# Fitting a minibinder to a BadM/Rrf2 family regulator

How can a small helical protein cover a surface where oily and aromatic side chains lie among charges and polar groups? Burying the former is favorable, while the latter need partners to replace the water they lose. This site, on a BadM/Rrf2 family transcriptional regulator from Kosmotoga, poses that problem.

Target sequence: MLIQKTVRYALRILVKLSIENRALNSKEISLSENLDHGFTLKILYYLKKAGLVRAIRGRKGGYALAKNPEDITITKIFEAIPDVEERLIDCDTSCKFHKECYVKDFWELTNHIIGYTFSNVSIANIINNNFKEKIKFLEGEFHQ

Starting binder: SRLKELLEKAINAKNPADVLVYSFYVIFEIQENGGIEEYFDDPEYAKELVELLKRLDEKLKKMN

A model of the two together, with the target as the first chain:
Amino acid sequence: MLIQKTVRYALRILVKLSIENRALNSKEISLSENLDHGFTLKILYYLKKAGLVRAIRGRKGGYALAKNPEDITITKIFEAIPDVEERLIDCDTSCKFHKECYVKDFWELTNHIIGYTFSNVSIANIINNNFKEKIKFLEGEFHQ
Amino acid sequence: SRLKELLEKAINAKNPADVLVYSFYVIFEIQENGGIEEYFDDPEYAKELVELLKRLDEKLKKMN
Repeated sequence: MLIQKTVRYALRILVKLSIENRALNSKEISLSENLDHGFTLKILYYLKKAGLVRAIRGRKGGYALAKNPEDITITKIFEAIPDVEERLIDCDTSCKFHKECYVKDFWELTNHIIGYTFSNVSIANIINNNFKEKIKFLEGEFHQ
Repeated sequence: SRLKELLEKAINAKNPADVLVYSFYVIFEIQENGGIEEYFDDPEYAKELVELLKRLDEKLKKMN
């Protein structure tokens, strides 16, 4: 699956931090997003290491965006998460259609469209253009 | 087909946000269609989809 669980939850965390426009501690984030707290900490570690979030010390501390929402694209999220690729798996040599020119073209074009689309969709786009509802819909009904 | 419908919507969308929305749905449709081979079983239909993908790719490039 292209948009794996870790990428989806990283996206949800970043959207939450953008909307709240304040620092949230890891427990607030995990409860808000109905996530395992350990999994939330792991994602926050990756996002912080990539410079997408920053830790804020003190009593009212937690995590906040380190960049403007318009500067955080889906591609940057994929770059932050280890062992994920921003592409769909095409047919391998075991697929009966592997050598057909139109099949190869199909996957090459699809993966190019993925890269272009995700490099141009930011957290700001998700919030401002109702992408948030569409992404939530995809997560909820996508598995049905 | 739903995939062809989404491709046409993305290609014909007038504002950049809608192009990106429909492009996102195209990606989703391809990912979720576990029977992607059914598109490839009809070479003429598959080639039509490839042509639509080319048009969307060109449109996305022009938006930059």

All structures and binding effects described here are computed rather than measured. The binder meets the target mainly through its helices 2 and 4. Each step alters the parent, meaning the best design so far.

## The face of helix 2

What do L20K, I27R and F28H do? L20 lies against target T117, N120, V121 and F131, and I27 against target I113, I114 and T117; F28 has no steady partner. The set is expected to reduce affinity greatly, and the parent stays. No reliable bound arrangement emerges, plausibly because two charges land on largely nonpolar surface.

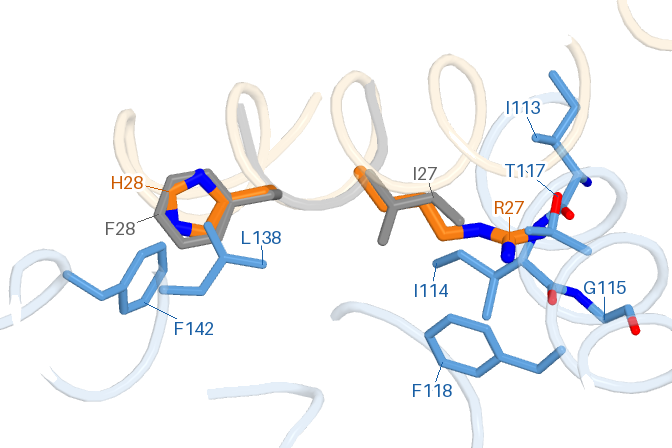
I27R and F28H, overlaid on the parent's pose near target I113, I114 and F118, with old side chains gray, new ones orange and target residues blue. Dashes in these pictures mark polar contacts in a single prediction; some don't hold up in repeat predictions, and the text doesn't count them.

## Helices 3 and 4

How does the binder take K54R and D57E? Both old residues touch target L109, and D57 also meets target I113. The pair is expected to enhance affinity and is carried forward. R54 still touches target L109, while E57 reaches target Y116 and hydrogen-bonds to H112. The longer acid's reach may outweigh losses elsewhere, including the salt bridge from binder D41 to target K96.

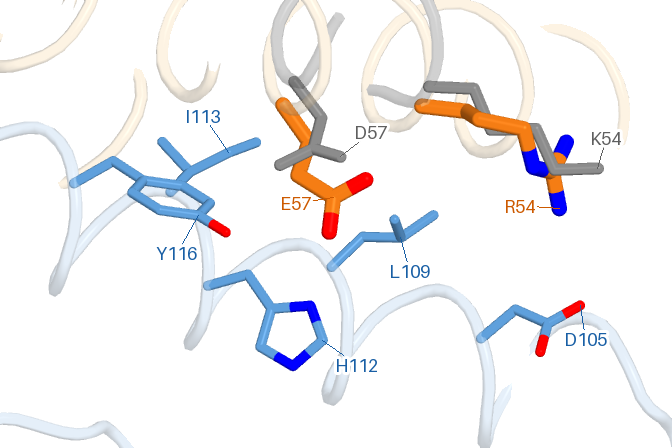
D57E and K54R beside target L109, H112 and Y116.

What follows from L60Q and M63F? L60 rests on target I113 and Y116, while M63 grazes target N120. Predicted affinity falls, so neither is kept. Q60 retains its neighbors and hydrogen-bonds to target T117, F63 brushes target Y116, and binder E57 loses that ring. The new bond may not repay the cost of removing water from an amide.

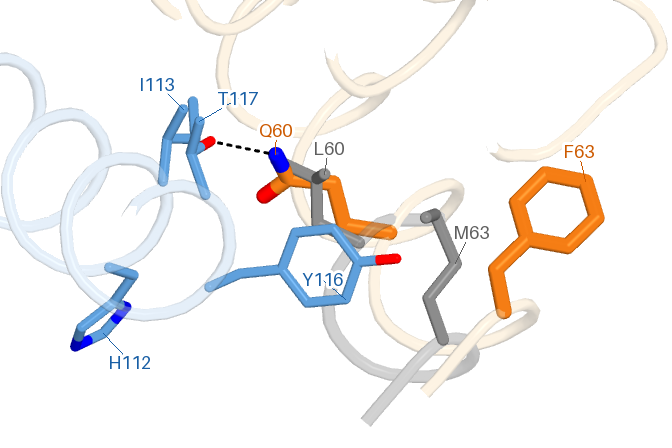
L60Q and M63F near target I113, Y116 and T117.

What about F40L, E57R and N64I? F40 contacts target F97 and V103, while E57 and N64 hydrogen-bond to target H112 and N120, respectively. This step is expected to reduce affinity sharply and is dropped. The binder cannot be placed with confidence, perhaps because an aromatic contact and two hydrogen-bonding side chains change at once.

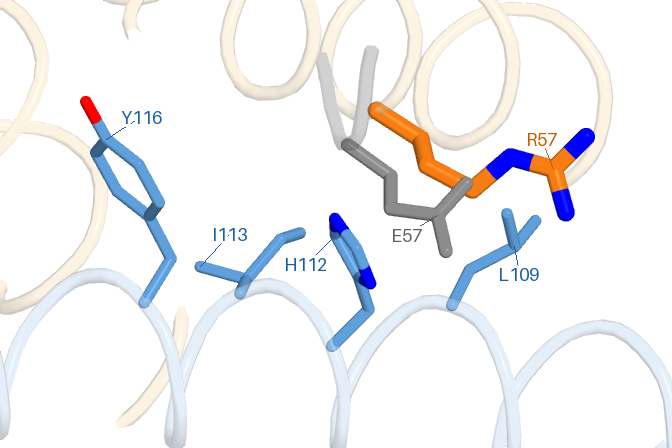
E57R beside target L109, H112 and Y116.

How do Y39F, V50Q and L60Q fare? Y39 has no regular contact, V50 sits against target Y102 and F106, and L60 against target I113 and Y116. A large loss of affinity is predicted, leaving the parent in place. The complex is uncertain, but two amides probably suit the oily face of helix 4 poorly.

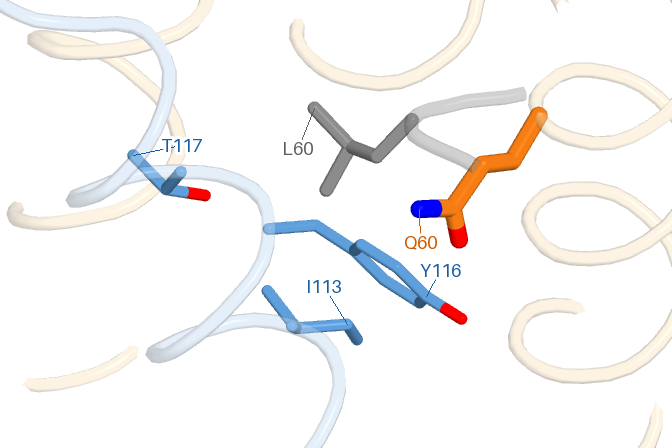
L60Q, overlaid on the parent's pose near target I113, Y116 and T117.

What comes of F40W, A46V and L56E? F40 meets target F97 and V103, A46 skims target Y102, and L56 covers target I113. These replacements are expected to reduce affinity severely and are discarded. With no dependable pose, a charge against isoleucine and crowding by tryptophan remain only possible causes.

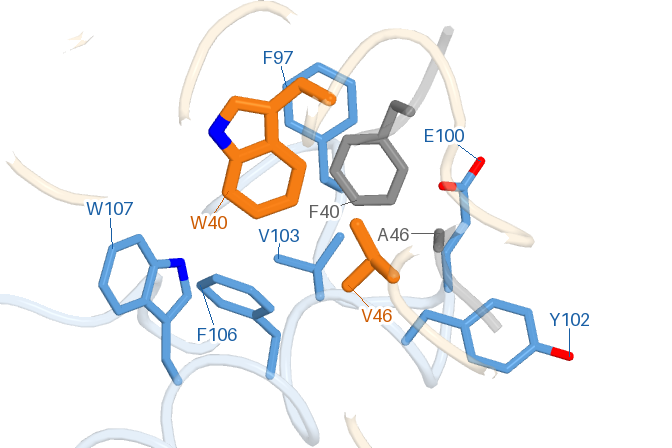
F40W and A46V, overlaid on the parent's pose near target F97, Y102 and V103.

## Helix 2 and its neighbors

Where do F24L, Y25A and G35I lead? F24 nestles among target I74, T117, F118, V121, I135 and F137. Y25 hydrogen-bonds to the backbone of target K134, and G35 has no steady partner. The combination is expected to enhance affinity and becomes the parent. L24 keeps much of the patch and adds target F131, A25 grazes target L138 and F142, and I35 makes no lasting contact. Binder R2 and Y22 now reach target L138, so smaller side chains may let the helices settle differently, though no replacement is tested alone.

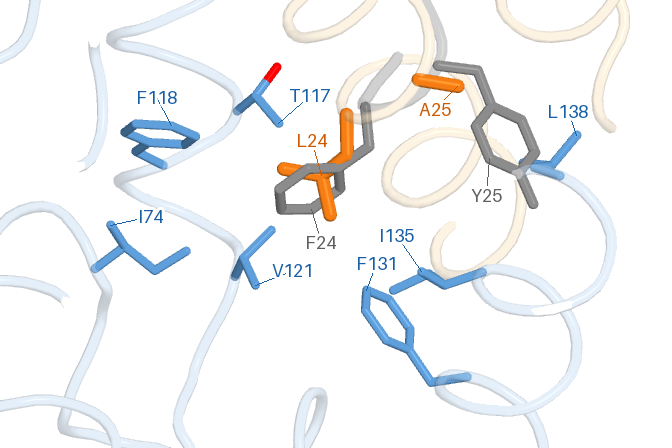
F24L and Y25A among target F118, V121, F131, I135 and L138.

What happens with K9Y and I27K? K9 has no steady contact, whereas I27 lies on target I113, I114 and T117. The pair is expected to reduce affinity and is set aside. Y9 finds no partner, and K27 meets target I114 and F118. As with arginine earlier, a charge here probably goes uncompensated.

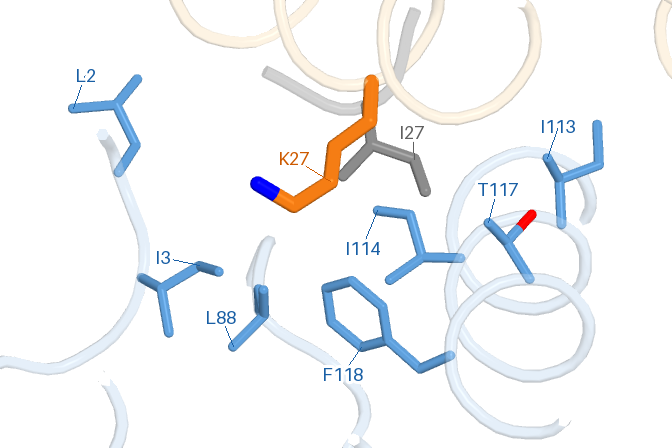
I27K near target I113, I114, T117 and F118.

How do S23A and F28V affect the fit? S23 touches target T117, and F28 now touches target I3. Modelled affinity drops, and the parent stands. A23 preserves its contact but V28 does not, suggesting that valine is too short, although serine's loss may also matter.

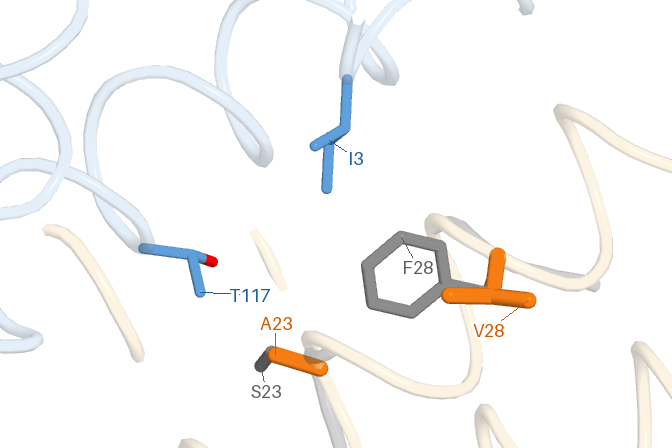
F28V and S23A with target I3 and T117.

And R2F with F28I? R2 hydrogen-bonds to the backbone of target L138, forms a salt bridge with target E141 and touches target F142; F28 meets target I3. This step is expected to reduce affinity and is not retained. F2 keeps only target F142, and I28 has no steady partner. Lost polar bonds and shorter reach could both contribute.

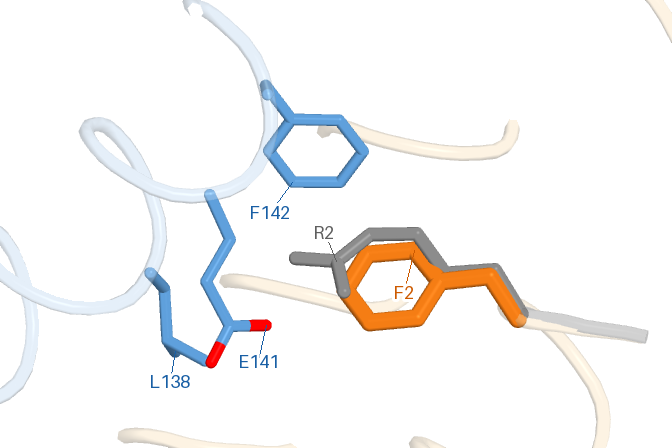
R2F beside target L138, E141 and F142.

What do A25Y, Y45E and A46R bring? A25 lightly touches target L138 and F142, Y45 has no regular partner, and A46 skims target Y102. Together they are expected to enhance affinity, giving a new parent. Y25 regains its bond to the backbone of target K134 and lies against target I135, F137 and L138. R46 rests on target Y102, while E45 stays unengaged. Tyrosine's fit suggests that the earlier gain may have come despite Y25A.

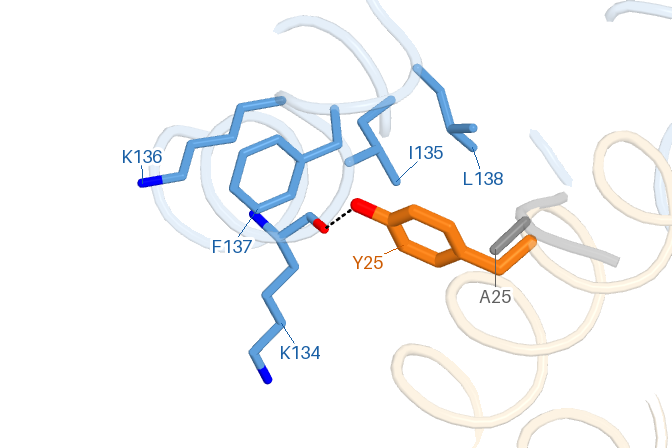
A25Y with target K134, I135, F137 and L138.

## Across the binding face

What results from F28A, V50M and L60N? F28 now spans target L2, I3, L138, E141 and F142. V50 grazes target Y102, D105 and L109, and L60 covers target I113 and Y116. Predicted affinity falls steeply, so the parent remains. A28 touches only target F137, M50 settles on target D105, F106 and L109, and N60 hydrogen-bonds to target T117 and N120. These contacts apparently cannot replace the lost nonpolar coverage.

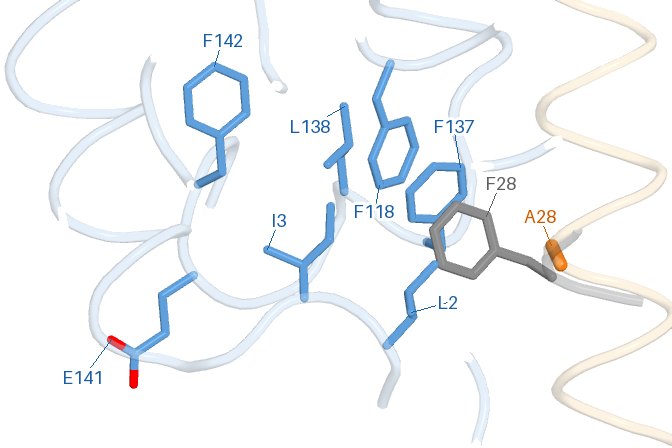
F28A amid target L2, I3, F137, L138 and F142.

How do I35Q, F40Y and L56E turn out? I35 now touches target F106, F40 meets target Y102, V103 and F106, and L56 contacts target I113. They are expected to reduce affinity greatly and are left behind. No trustworthy pose results. Each adds polarity at a nonpolar contact, and L56E is again suspect without being isolated.

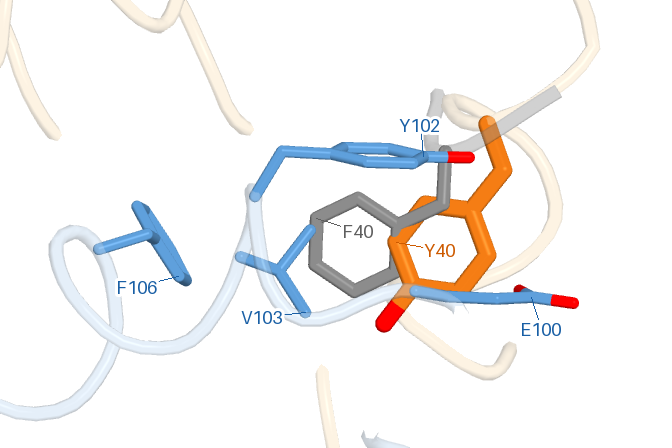
F40Y near target Y102, V103 and F106.

What is the effect of D18E, L20M and L53V? D18 forms a salt bridge with target K134, L20 touches target T117, N120, V121 and F131, and L53 meets target F106, L109 and I113. Though conservative, the set is expected to reduce affinity sharply and is dropped. E18 loses the bridge, M20 loses target F131, and V53 loses target I113, suggesting that exact length and shape matter.

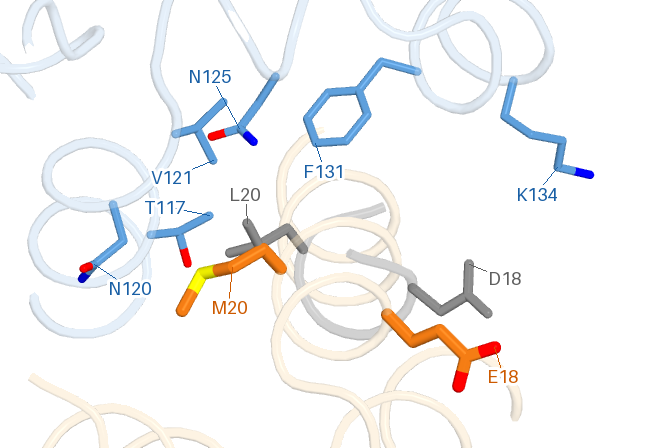
L20M and D18E near target V121, F131 and K134.

What changes with L24N, F40P and K61V? L24 sits in the patch around target F118 and V121, F40 on target Y102, V103 and F106, and K61 on target Y116. Computed affinity is far lower, and the parent is kept. N24 shifts to target I135 and F137, P40 disengages, and V61 keeps its partner. Asparagine probably suits the oily patch poorly, and proline may also disturb helix 3.

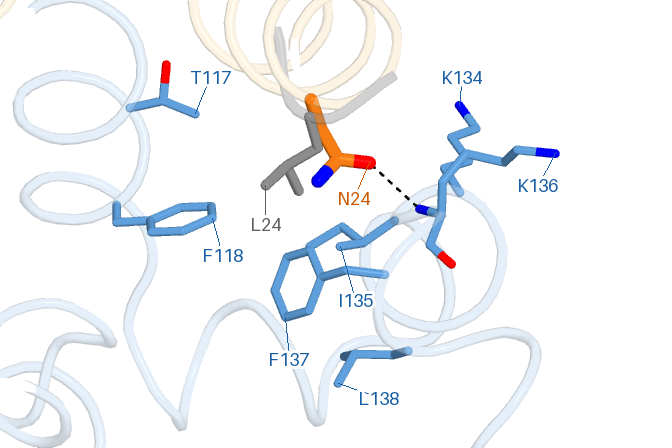
L24N with target F118, I135 and F137.

How does the interface respond to D18Q, Q31L and V50F? D18 pairs with target K134, Q31 hydrogen-bonds to target E141 and the backbone of target L2, and V50 skims target Y102, D105 and L109. The step is expected to reduce affinity greatly and is not adopted. Q18 has no steady partner, L31 touches target L2, I3, L88 and I89, and F50 meets target Y102, D105 and F106. Added packing seemingly fails to repay the lost polar bonds.

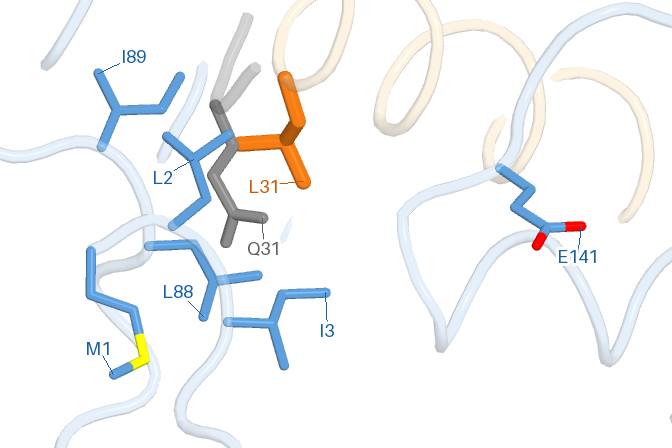
Q31L among target L2, I3, L88 and E141.

## The whole interface

The best design carries F24L, G35I, Y45E, A46R, K54R and D57E, which together are expected to enhance affinity greatly over the start.

Final binder: SRLKELLEKAINAKNPADVLVYSLYVIFEIQENGIIEEYFDDPEERKELVELLRRLEEKLKKMN

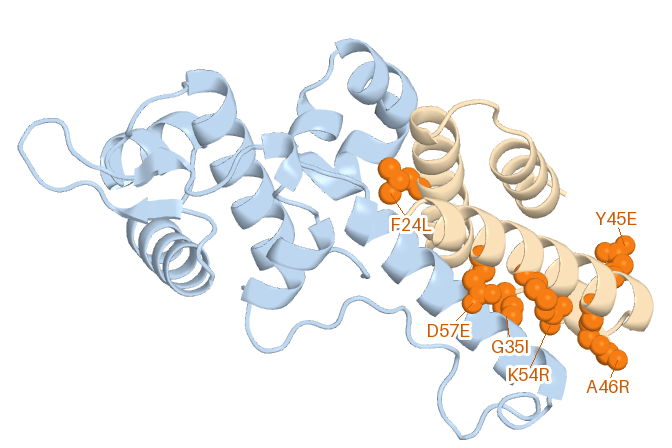
The final complex, with the target pale blue, the binder pale orange and side chains that differ from the start as orange spheres.

Because replacements come in groups, preferences at single positions are inferences. The predictions favor a nonpolar binder face: L20, L24 and I27 along the target surface from I113 to F131, F40 against target Y102, V103 and F106, and L53, L56 and L60 around target I113. They also favor aromatic reach at binder Y25 and F28, and matched polar partners: D18 with target K134, Q31 with target E141 and the L2 backbone, and E57 with target H112. They argue against putting charges or amides on the nonpolar face, shrinking F28, or trading these polar bonds for extra bulk.